Researcher: This site mixes greasy side chains with charged ones on a mostly helical surface, so a binder must cover the former without stranding the latter. The target is a DUF3572 domain-containing protein from Hyphomicrobiales: MKDITRPTSRTAGATKSTPDAETLAVSALSFIASDPVLMPRFLAMSGIEASDIRRAAAEPGFLAGVLNFLLAHEPSLMAFCEATGSDPAQVGRAAQMLPGGDGSFDRST

The starting nanobody is: EVQLQESGGGLVQAGGSLRLSCAASGRTDLIGFMGWFRQAPGKEREFVAEIIIFINETYYADSVKGRFTISRDNAKNTVYLQMNSLKPEDTAVYYCAANLLSSSSTEYWGQGTQVTVSS

Modeller: Every structure and binding outcome here comes from computational prediction, not measurement. Numbering runs sequentially along each chain, without an antibody scheme, and edited residues are always the binder's.

Researcher: Binder E50 in CDR2 forms a salt bridge with target R54, and L101 in CDR3 rests against target L63. What do E50Y and L101I do?

Modeller: Computed binding goes down. I101 reaches target V26, F62 and L63, while Y50 hydrogen-bonds to R54. Losing the charge pair may outweigh the added packing.

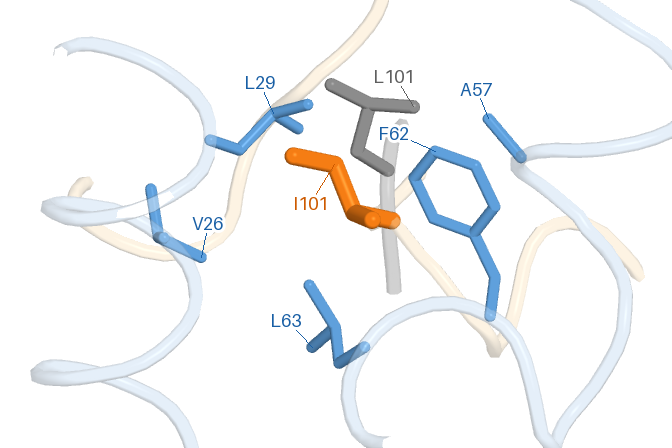
L101I, with the old side chain gray, the new one orange, and target residues including V26, F62 and L63 blue. Here and below, any dashes link polar atoms that lie close in one sampled model; the text follows the consensus of the predictions, so the two can differ.

Researcher: What about S102G, S104G and S105G in CDR3? Only S102 touches the target, grazing E22 and L63.

Modeller: Predicted binding is improved, and this variant becomes the incumbent. Binder G102 makes a backbone-to-backbone hydrogen bond with target A57, as S103 and G104 do with target A58. Glycine probably lets the loop bend closer.

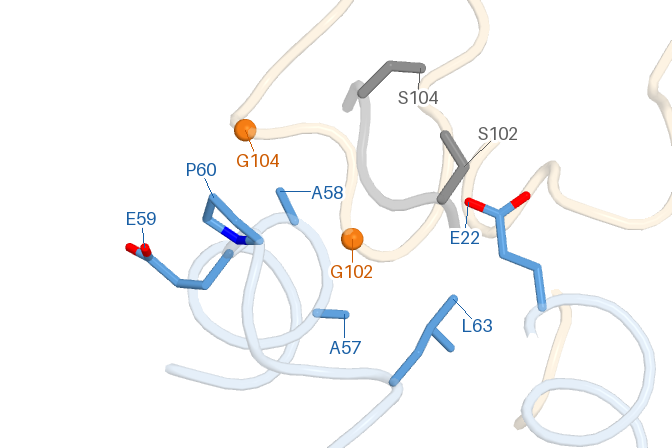
S102G and S104G beside target A57, A58 and P60.

Researcher: R27 in CDR1 now pairs with target E22, and F54 in CDR2 sits against target L29, I53 and A57. How do R27L and F54L fare?

Modeller: Predicted binding is far weaker, with no reliable placement of the nanobody. Losing the charge, the ring or both could be responsible.

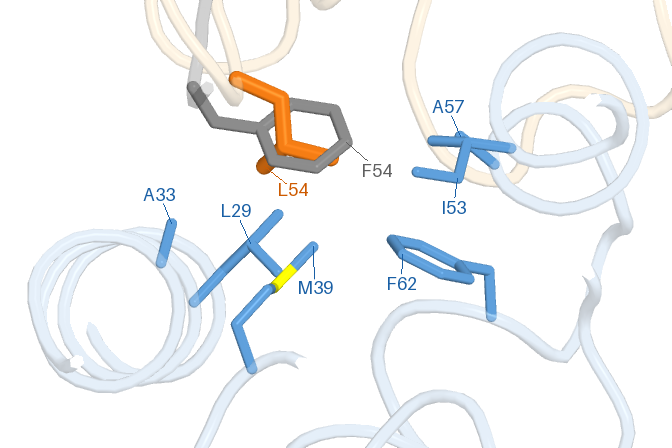
F54L among target L29, I53 and A57.

Researcher: And Y59I, L101F and S103V? Y59 in CDR2 has no lasting contact, L101 covers target V26, L29 and L63, and S103 bonds to target A58.

Modeller: This is a poorer predicted binder. F101 adds target A57 and F62, but V103 loses the backbone bond and binder R27 its salt bridge. The extra packing apparently cannot compensate.

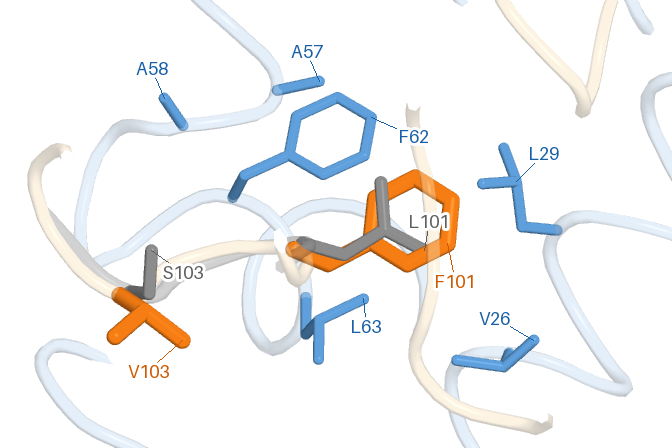
L101F and S103V near target L29, A58 and L63.

Researcher: F33 in CDR1 lies against target R54 and A57, and G104 bonds to target A58. What follows from F33T and G104S?

Modeller: The pair is predicted to be tolerated, and the incumbent stays. S104 keeps the bond, while T33 only brushes target R54. Binder I52 now leans on that arginine, perhaps compensating.

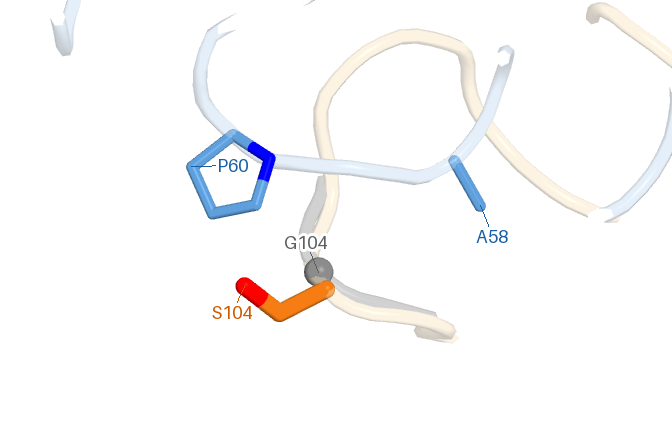
G104S beside target A58 and P60.

Researcher: Take F33L, F54N and I55L. The two rings share target A57, and I55 in CDR2 touches target M39.

Modeller: Computed binding goes down sharply, leaving no trustworthy pose. Polar asparagine in a hydrophobic patch is a plausible cause, though it is not isolated.

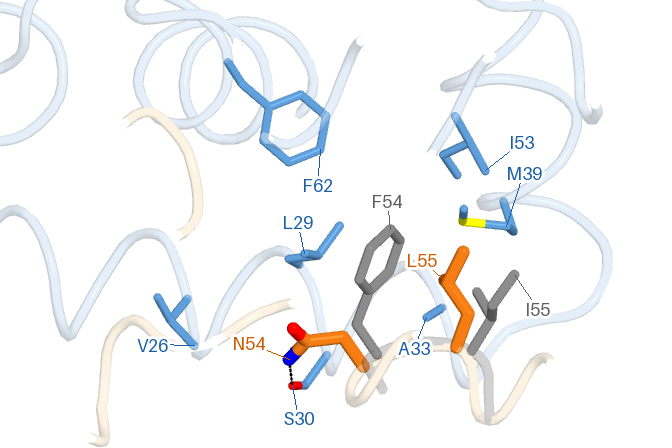
F54N and I55L near target L29, M39 and I53.

Researcher: What of F54S with L100P? F54 covers that patch, while L100 in CDR3 skims target A58.

Modeller: Predicted binding is greatly reduced, and the complex is uncertain. Serine probably leaves the patch uncovered, and proline may also distort CDR3.

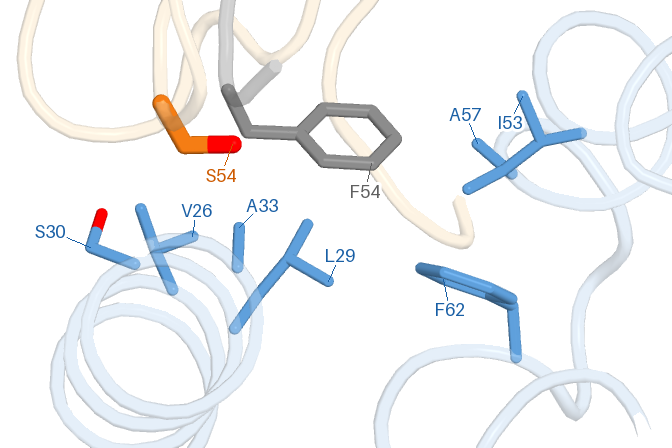
F54S among target L29, I53 and A57.

Researcher: How about L101V and G102D, where leucine meets target V26, L29 and L63 and glycine bonds to target A57?

Modeller: They are predicted to be damaging. D102 keeps that bond and adds others to the backbone of target G61, F62 and L63. V101 trades target V26 for F62, and binder R27 loses its salt bridge. The contacts alone do not clearly explain the decline.

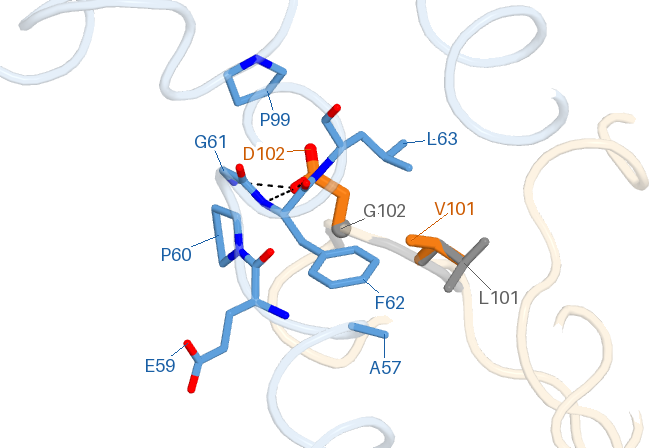
G102D and L101V near target A57, G61, F62 and L63.

Researcher: And F54Y with G105I? F54 contacts target L29, I53 and A57, and G105 grazes target A58.

Modeller: Predicted binding is weaker. Y54 keeps target L29 but exchanges I53 and A57 for V26 and S30, and I105 makes no stable contact. The hydroxyl may push the ring out of its seat.

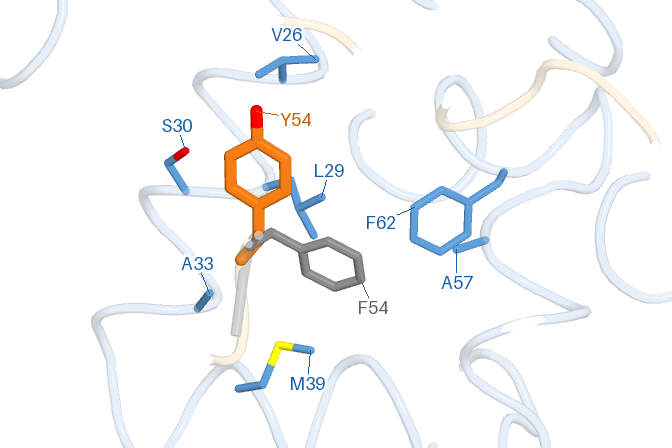
F54Y beside target V26, L29 and S30.

Researcher: Consider F33N, Y59F and L101M. F33 touches target R54 and A57, Y59 nothing consistently, and L101 target V26, L29 and L63.

Modeller: Computed binding goes down. The nanobody shifts, N33 scarcely reaches target R54, and M101 contacts target L29 and F62. Binder D29 also loses its hydrogen bond to target T23. Leucine's branched shape may hold the pose better.

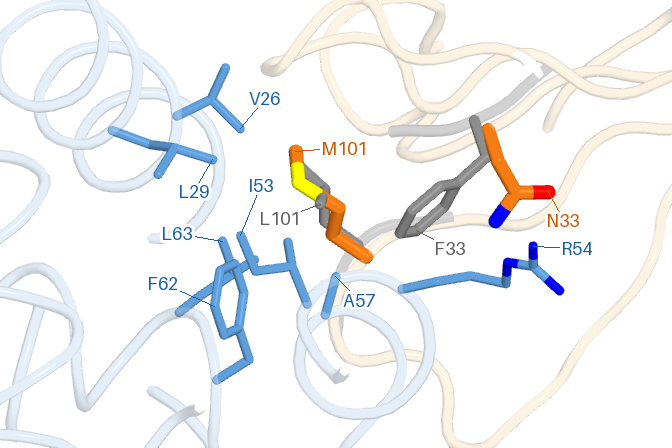
L101M and F33N near target L29, R54 and F62.

Researcher: What happens with I55L and S103G? I55 rests on target M39, and S103 bonds to target A58.

Modeller: This is a better predicted binder and the new incumbent. G103 keeps the backbone bond, while L55 only brushes target A33 and M39. The contacts show no obvious gain, so easier loop bending is only a guess.

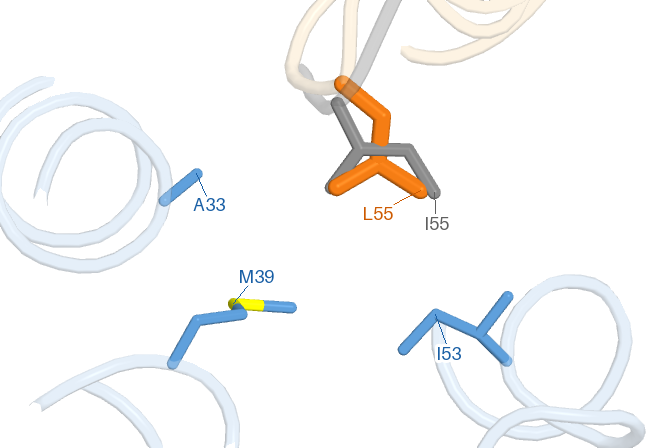
I55L beside target A33, M39 and I53.

Researcher: From there, what about F33Y, L55Q and L101T? The old residues touch target R54 and A57, A33 and M39, and L29 and L63, respectively.

Modeller: The combination is predicted to be severely damaging, with no dependable pose. Replacing two leucines with polar residues probably undermines the hydrophobic contact.

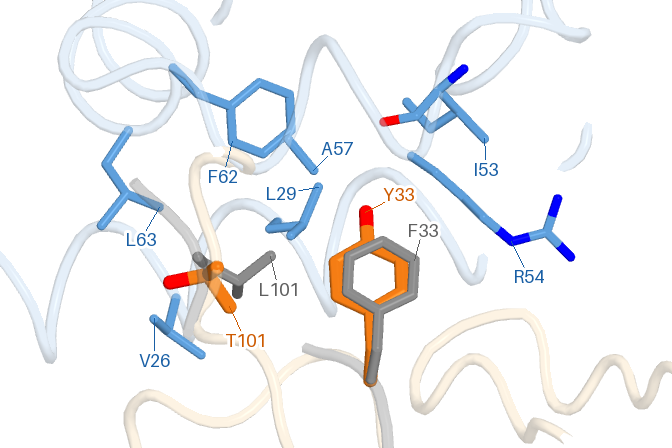
F33Y and L101T laid onto the earlier design's pose, near target L29, R54 and L63.

Researcher: R27 here pairs with target D20 and E22 and hydrogen-bonds to T23, while F54 holds its usual patch. What do R27K and F54Y do?

Modeller: Predicted binding is reduced. K27 keeps only the E22 bridge, and Y54 again moves toward target V26 and S30. Either that move or lysine's smaller bonding repertoire could be the cost.

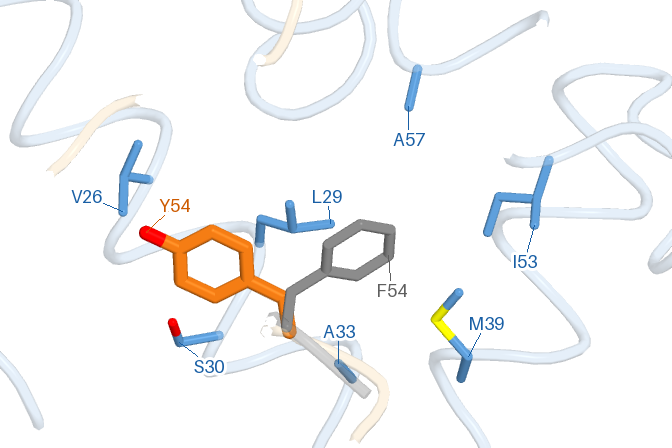
F54Y among target V26, L29, S30 and I53.

Researcher: And D29G with N99E? D29 in CDR1 bonds to target T23, and N99 in CDR3 has no regular partner.

Modeller: Predicted binding is essentially unchanged, so the incumbent stands. G29 merely grazes target V26, while E99 forms a salt bridge with target R54. Loss and gain may cancel.

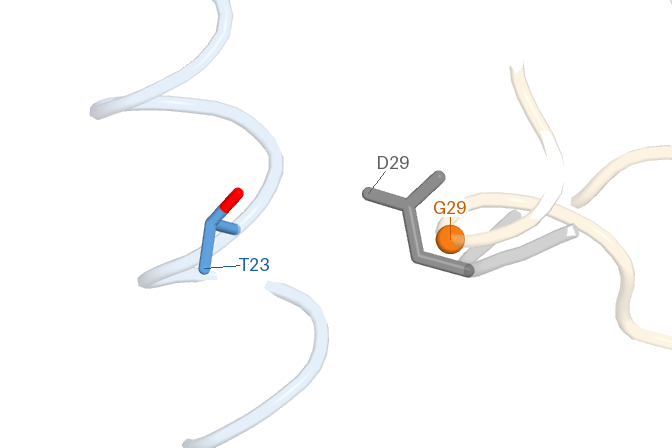
D29G beside target T23.

Researcher: How do L100Y, G102T and G103R fare? L100 skims target A57 and A58, and the glycines bond to their backbone.

Modeller: Computed binding goes down. The pose shifts, Y100 finds no steady partner, and T102 and R103 engage target E22, which binder R27 releases. The backbone bonds from binder positions 102 to 104 vanish, probably costing more than the new contacts repay.

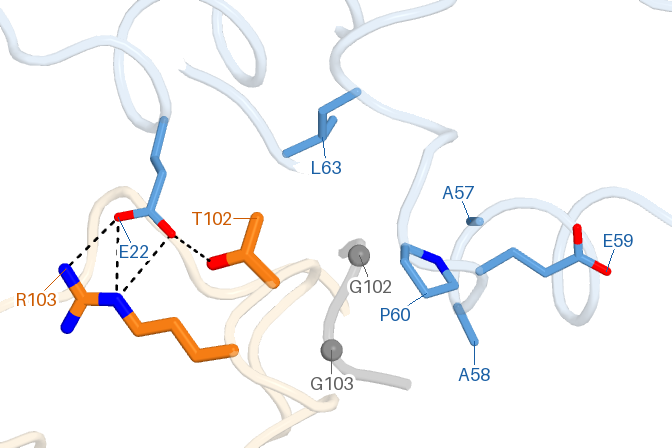
G102T and G103R near target E22, A57 and A58.

Researcher: What about D29F and N99I, again replacing the aspartate bonded to target T23 and the unengaged asparagine?

Modeller: They are predicted to be advantageous, and both join the incumbent. F29 lies against target E22 and T23, and I99 lightly touches target A58. Covering the carbon atoms of those polar side chains may be worth more than one hydrogen bond, though I99 could contribute too.

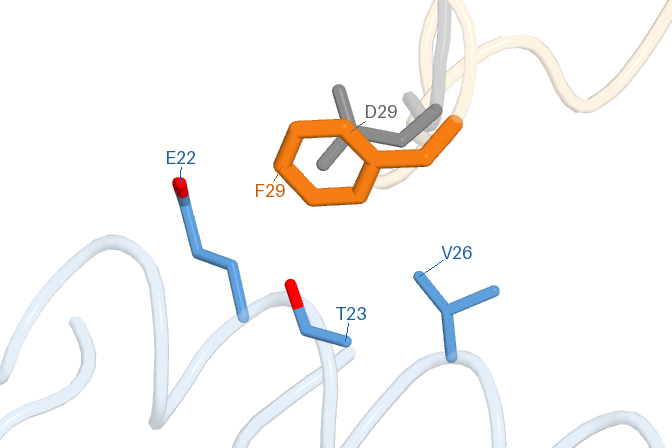
D29F beside target E22, T23 and V26.

Researcher: Then F29E and G102R, replacing that ring and the glycine bonded to target A57?

Modeller: Predicted binding is much weaker. E29 only skims target T23 and V26. R102 gives up the backbone bond and pairs with target E22, which binder R27 loses. Binder F54 also loses target A57, and L101 trades target L29 for V26, suggesting widespread disturbance.

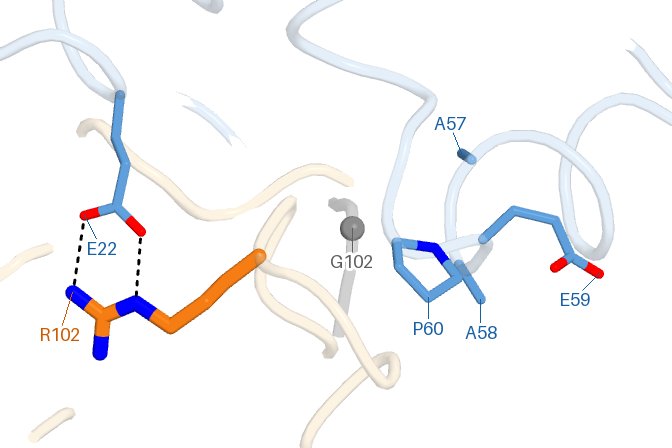
G102R near target E22, A57 and A58.

Researcher: L30 in CDR1 leans on target E22, and G105 grazes target A58. What comes of L30A and G105A?

Modeller: The variant is a poorer predicted binder. A30 just reaches target V26, and A105 has no lasting contact. Lost packing or a less pliable loop could explain it.

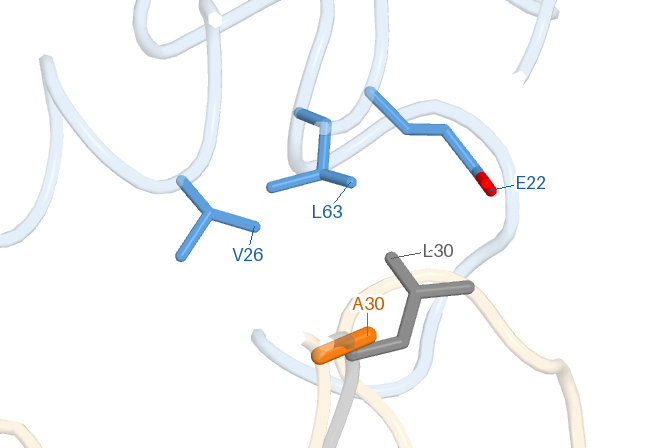
L30A near target E22, V26 and L63.

Researcher: And L55R with G105A, where leucine rests on target M39 and glycine grazes target A58?

Modeller: Predicted binding is reduced. R55 still lies against M39, and A105 again loses contact. A charge may suit this greasy spot poorly, but G105A appears in both this variant and the previous one and could be responsible.

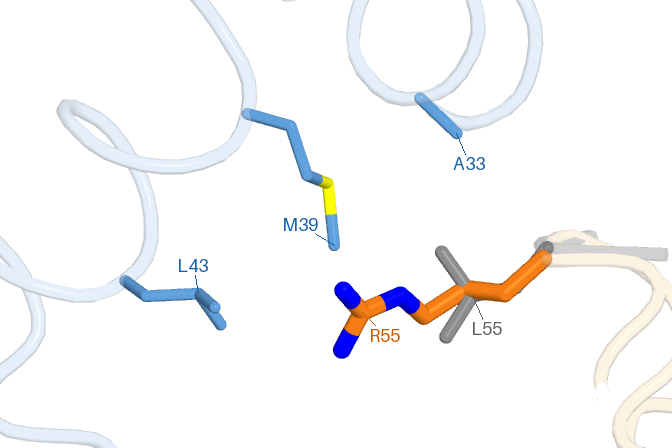
L55R beside target A33, M39 and L43.

Researcher: Which design comes out best overall?

Modeller: The incumbent carrying D29F, I55L, N99I, S102G, S103G, S104G and S105G. Its predicted binding is far stronger than the starting design's, and its interface is confidently modelled: EVQLQESGGGLVQAGGSLRLSCAASGRTFLIGFMGWFRQAPGKEREFVAEIIIFLNETYYADSVKGRFTISRDNAKNTVYLQMNSLKPEDTAVYYCAAILLGGGGTEYWGQGTQVTVSS

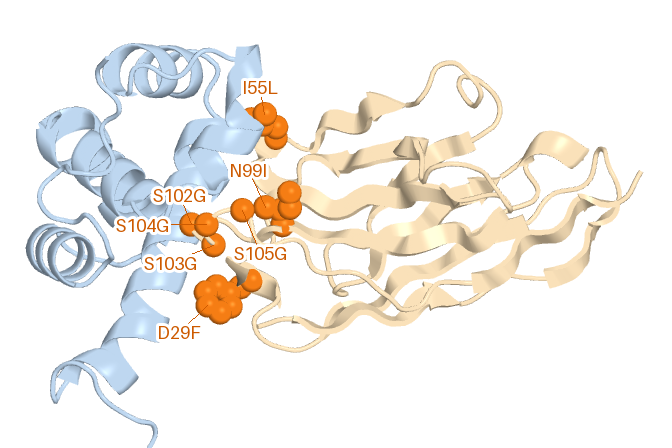
The final complex, with the target pale blue, the binder pale orange and side chains that differ from the start as orange spheres.

Researcher: So what does this target want from a binder?

Modeller: The predictions favor a hydrophobic centre, with binder F54 on target L29, I53 and A57, binder L101 on target L29, F62 and L63, and binder L55 on target M39. Beside it they favor a glycine-rich CDR3, whose positions 102 to 104 hydrogen-bond to the backbone of target A57 and A58.

Around the charges, they favor opposite charges backed by packing. Binder R27 pairs with target E22, which binder F29 and L30 also cover, and binder E50 pairs with target R54, supported by binder F33. Threonine at binder position 33 with serine at 104 appears tolerated.

The edits come in groups, so individual roles remain inferences. Still, the predictions argue against replacing binder F54, even with tyrosine, changing L101, removing either salt bridge, or putting larger side chains at 102 and 103, even ones that add contacts.